Biochemist: What surface does this antibody Fv cover on its target, the putative pre-16S rRNA nuclease from Candidatus Peregrinibacteria?

The target sequence is: MRLLSLDVGGKRTGVAYYDDATDIVLPLDTITHPSDEMLIEHVRALCSERNIDRVIVGLPLLPSGKEGAQSRATRAVADRLQATGIDVLLLDERYTTEALDNPDAAAACTLLRTYIERKDRGRS

The starting antibody is: VH: QVQLVQSGAEVKKPGASVKVSCKAFGYALKYLLVHWVRQAPGQGLEWVGWIYFVNGKTRYAQKFQGRVTMTRDTSISTAYMELSRLRSDDTAVYYCARLPFFGEDSKHSWGQGTMVTVSS VL: DIQMTQSPSSVSASVGDRVTIACQASQYINTLLNWYQQRPGKAPQLLIYKASTLQSGVPSRFSGSGSGTDFTLTINSLQPEDFATYYCQQDDSVSTTFGGGTKLEIK

Structural biologist: Mainly a loop from Ala21 to Asp29, with hydrophobic Ile24, Leu26 and Leu28, plus Tyr17 on a strand and Glu49 and Arg50 on a helix. Antibody residues carry HC or LC, for heavy or light chain, numbered sequentially along each; unlabelled residues are the target's. All structures and binding effects here are computed, and would need experiments to confirm them.

Biochemist: Does the LC S93L candidate bind more tightly than the starting antibody?

Structural biologist: Yes, it is predicted to, and it becomes the parent. The CDR-L3 serine only grazes Arg2, Tyr17 and Asp19, whereas leucine rests against Leu26, probably burying hydrophobic surface. LC Lys50 also gains a salt bridge to Glu49, while LC Thr31 loses its hydrogen bond to Arg50.

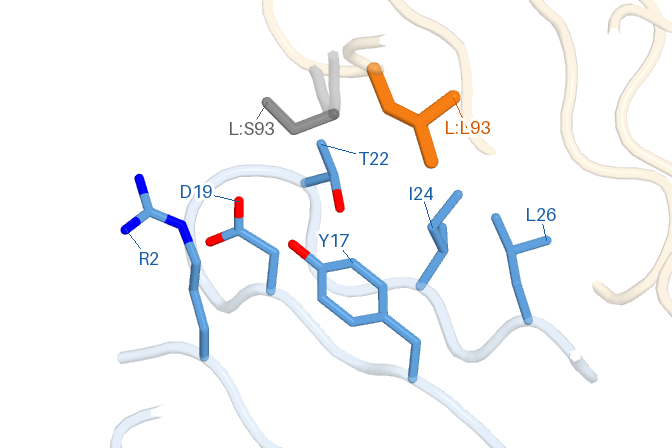
LC S93L, with the old side chain gray, the new one orange, and target residues including Tyr17 and Leu26 blue. Each close-up shows one of several predicted models, with close polar atoms joined by dashes; the description keeps to bonds found in a majority of the models.

Biochemist: How's binding affected by HC G103K + LC L32A?

Structural biologist: It isn't, really, in the predictions. Unlike glycine, the CDR-H3 lysine lies against Asp29 and hydrogen-bonds to the Pro27 backbone, but alanine gives up most of LC Leu32's contact with Arg50. Gain and loss may cancel, and the parent stays.

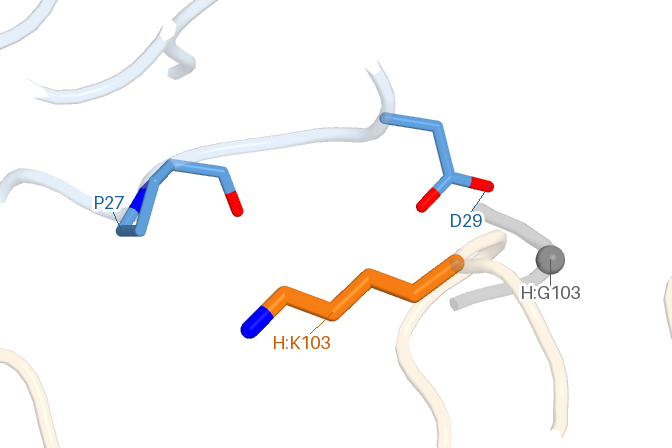
HC G103K beside target Pro27 and Asp29.

Biochemist: Does HC F101Y make this a better binder?

Structural biologist: No, it's predicted to be no different, and isn't kept. Both rings meet Leu26 and Leu28 from CDR-H3. Tyrosine trades contact with Tyr17 and Arg50 for a hydrogen bond to the Pro27 backbone, apparently an even exchange.

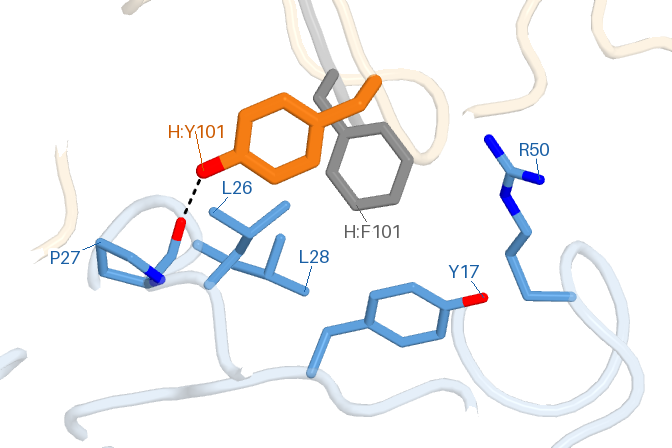
HC F101Y among target Tyr17, Leu26, Pro27, Leu28 and Arg50.

Biochemist: Does HC L29V + LC L93G bind more tightly than the parent?

Structural biologist: No, less tightly, as modelled. Neither residue at HC position 29 touches the target steadily, while glycine at LC position 93 abandons Leu26 and merely brushes Thr22. That loss is the likelier cause, though the replacements aren't separated.

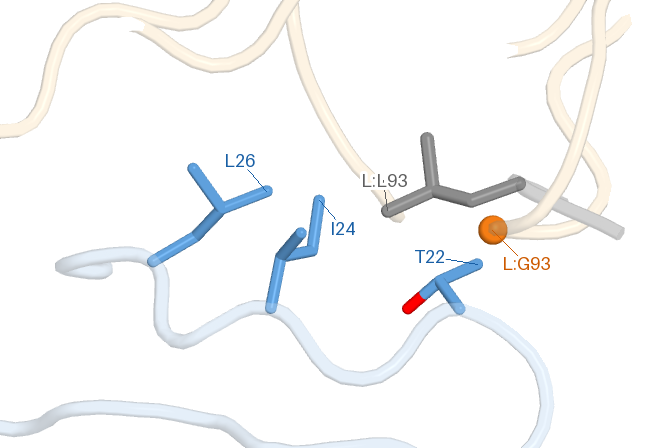
LC L93G near target Thr22, Ile24 and Leu26.

Biochemist: How's binding affected by HC Y52L + HC F101V?

Structural biologist: Negatively, by prediction. In CDR-H2, leucine keeps the tyrosine's contact with Ile24 but loses Leu26 and the hydrogen bond to the Val25 backbone. Valine hardly reaches Leu26 and Leu28, and lets go of Tyr17 and Arg50. Both smaller side chains probably leave the loop less well covered.

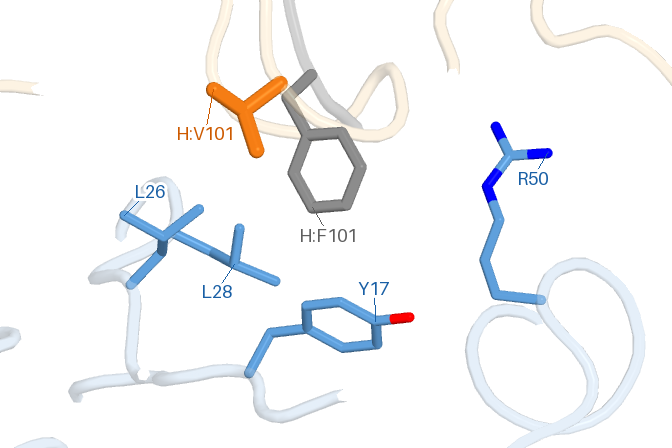
HC F101V with target Tyr17, Leu26, Leu28 and Arg50.

Biochemist: Does HC Y27F + HC F101L make a better binder?

Structural biologist: No, computed binding is about the same, so the parent stands. Neither ring at HC position 27 makes steady contact. Leucine at HC position 101 loses Tyr17 and Arg50 but holds Leu26 and Leu28, suggesting that reaching those leucines matters more than being aromatic.

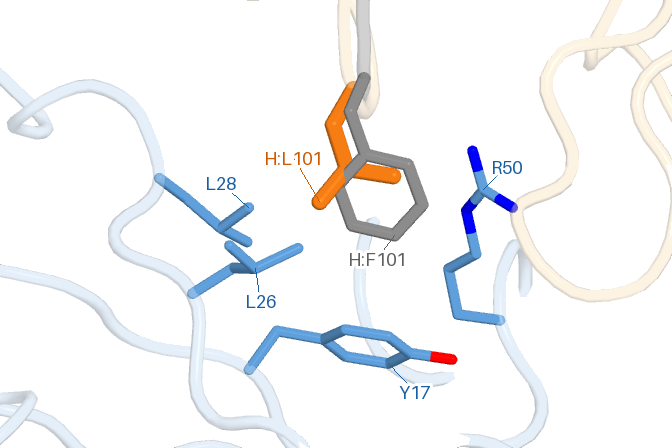
HC F101L with target Tyr17, Leu26, Leu28 and Arg50.

Biochemist: Does the HC Y52H candidate bind more tightly than the parent?

Structural biologist: No, far less tightly, the prediction says. Tyrosine covers Ile24 and Leu26 and bonds to the Val25 backbone. A smaller, more polar histidine may suit that greasy patch poorly, but this candidate can't be placed reliably on the target, so its contacts are unknown.

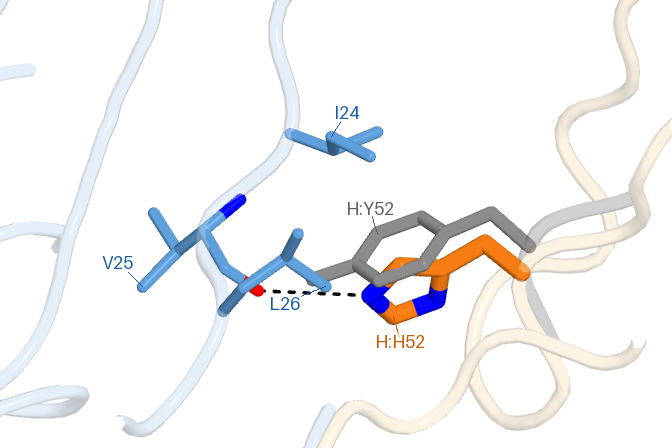
HC Y52H with target Ile24, Val25 and Leu26.

Biochemist: What do HC F102Y + LC V94Y do to binding?

Structural biologist: They're expected to weaken it. HC Phe102 nestles among Tyr17, Leu28, Leu46 and Arg50, whereas tyrosine only skims Arg50, perhaps because its hydroxyl is hard to bury there. LC position 94 stays marginal near Thr22, though it may share the blame.

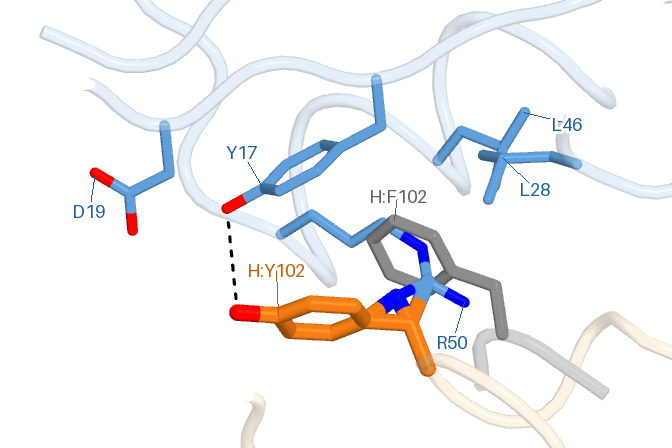
HC F102Y with target Tyr17, Leu28, Leu46 and Arg50.

Biochemist: Does HC W50F make the antibody a better binder?

Structural biologist: No, a worse one, as computed. The CDR-H2 tryptophan spans Thr22 and Ile24, while phenylalanine reaches only Ile24. The broader ring seems to matter, and a new salt bridge from LC Asp92 to Arg2 doesn't compensate.

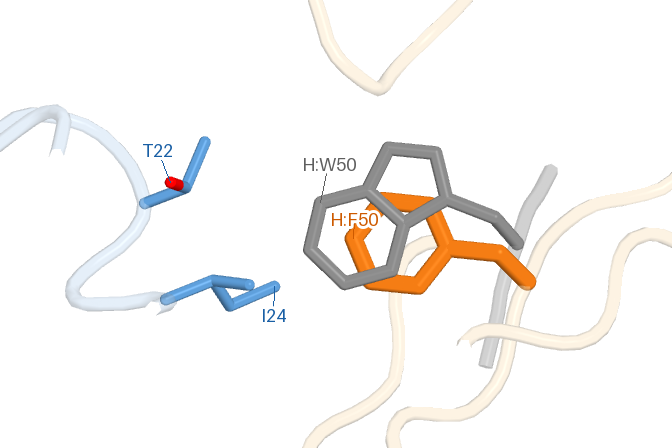
HC W50F beside target Thr22 and Ile24.

Biochemist: Does HC L33F give tighter binding than the parent?

Structural biologist: No, predicted binding is looser. Either residue at this CDR-H1 position touches Ile24 and Leu26, but the ring may crowd its neighbours: HC Tyr52 loses its hydrogen bond to Val25, HC Phe101 leaves Leu28, and HC Tyr31 leaves Cys109.

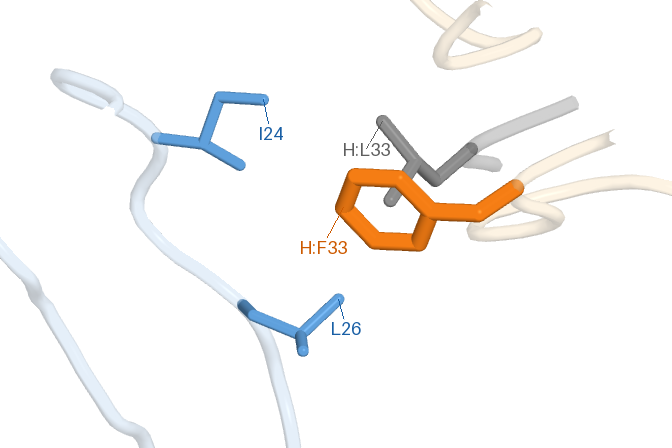
HC L33F beside target Ile24 and Leu26.

Biochemist: How's binding affected by HC A28R + HC K57Y?

Structural biologist: Very negatively, in the model. Arginine reaches the target's Pro103, where alanine has no steady contact. Tyrosine settles against Asp23 and Ile24, which lysine only grazes. These added contacts don't explain the large drop.

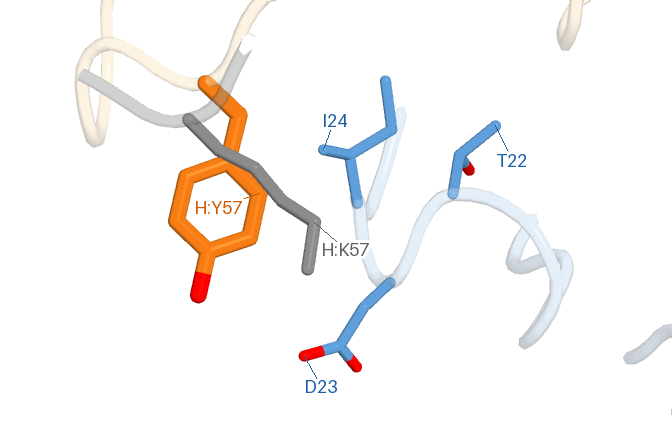
HC K57Y near target Thr22, Asp23 and Ile24.

Biochemist: Does HC Y52F + HC E104S make a better binder?

Structural biologist: Yes, it's predicted to, and this candidate becomes the parent. Phenylalanine forfeits the backbone hydrogen bond but lies along Ile24, Val25 and Leu26. Serine loosens the glutamate's contact with Leu28, yet removes a negative charge near Asp29, and HC Gly103 gains a backbone-to-backbone hydrogen bond with Asp29. Meanwhile HC Leu33 loses Ile24 and Leu26, and HC Phe102 shifts from Tyr17 toward Ala45 and Glu49. Either replacement could be responsible for the gain.

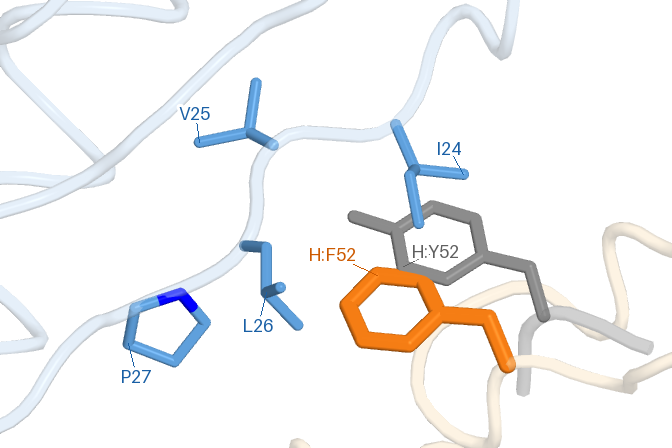
HC Y52F with target Ile24, Val25, Leu26 and Pro27.

Biochemist: Does HC D105Y bind more tightly than this new parent?

Structural biologist: Yes, more tightly, as modelled, and it's carried forward. The CDR-H3 aspartate sits close to the equally negative Asp29. Tyrosine removes that charge and hydrogen-bonds to Asp29 through its own backbone, so relief of repulsion is a likelier reason than the ring. HC Phe102 also returns to Tyr17, Leu28 and Arg50.

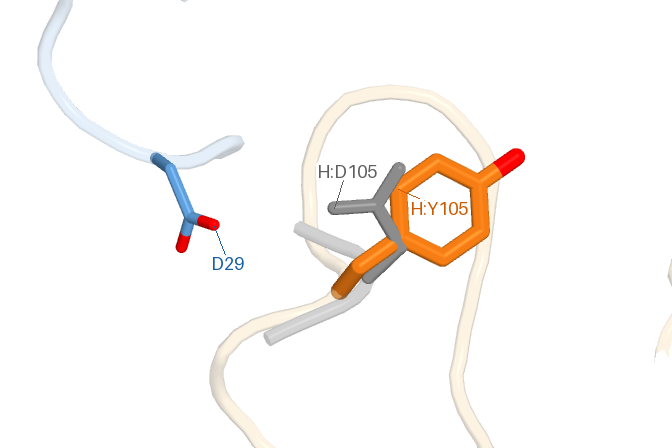
HC D105Y beside target Asp29.

Biochemist: How's binding affected by HC S104P + LC D92S?

Structural biologist: Negatively, by a large predicted margin. In this parent HC Ser104 rests against Leu28, whereas proline only brushes Asp29 and may distort the backbone that binds it. LC Ser92 makes no steady contact; it removes a like charge near Asp19, yet the candidate also loses the packing of LC Asn30 and LC Leu32 against Glu49. I suspect the proline, but it isn't isolated.

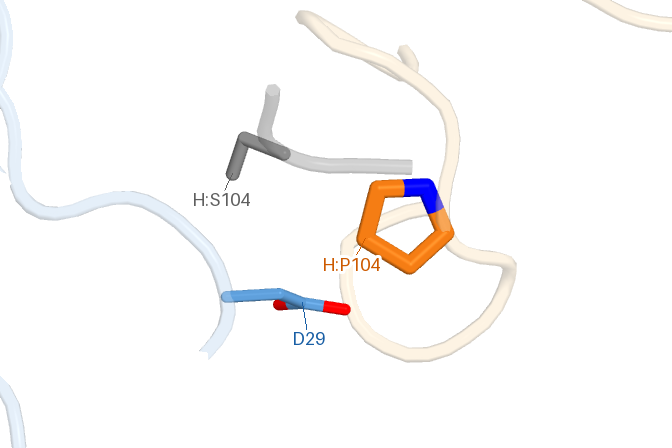
HC S104P near target Asp29, with the old binder laid onto the new pose.

Biochemist: Which candidate is best overall?

Structural biologist: The one carrying LC S93L + HC Y52F + HC E104S + HC D105Y, predicted to bind far better than the start, with a confidently modelled interface.

Its sequence is: VH: QVQLVQSGAEVKKPGASVKVSCKAFGYALKYLLVHWVRQAPGQGLEWVGWIFFVNGKTRYAQKFQGRVTMTRDTSISTAYMELSRLRSDDTAVYYCARLPFFGSYSKHSWGQGTMVTVSS VL: DIQMTQSPSSVSASVGDRVTIACQASQYINTLLNWYQQRPGKAPQLLIYKASTLQSGVPSRFSGSGSGTDFTLTINSLQPEDFATYYCQQDDLVSTTFGGGTKLEIK

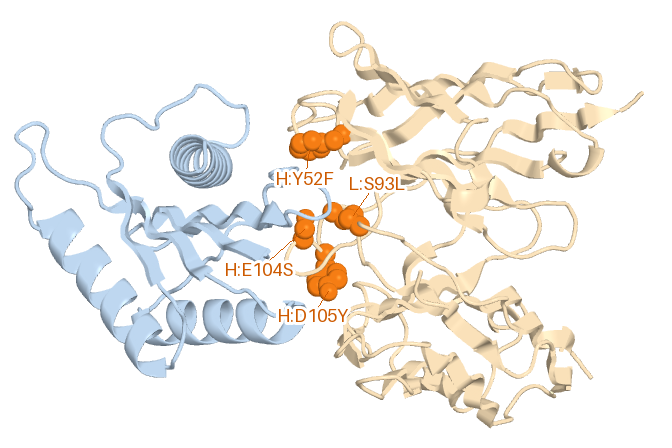
The whole final complex, with the target pale blue, the binder pale orange, and side chains that differ from the start as orange spheres.

Biochemist: So what does this target want from a binder?

Structural biologist: The predictions favor well-fitted hydrophobic cover for its loop: HC Trp50 over Thr22 and Ile24, phenylalanine or tyrosine at HC position 52, and HC Leu33 against Leu26. HC position 101 needs to reach Leu26 and Leu28, as phenylalanine, tyrosine and leucine do, while HC Phe102 fits between loop, strand and helix. Leucine is favored at LC position 93, although its Leu26 contact isn't steady in the final complex.

Near Asp29, they favor an uncharged CDR-H3 stretch offering backbone hydrogen bonds from HC Gly103, HC Tyr105 and HC Ser106. On the helix, LC Lys50 and LC Asp91 pair with Glu49 and Arg50, though no candidate varies them.

They disfavor histidine at HC position 52, a smaller ring at HC position 50 and extra bulk at HC position 33. Less certainly, since these come in pairs, avoid HC Y52L, HC F101V, HC F102Y, HC S104P, LC L93G and the combination HC A28R + HC K57Y. Added contacts alone don't ensure better predicted binding.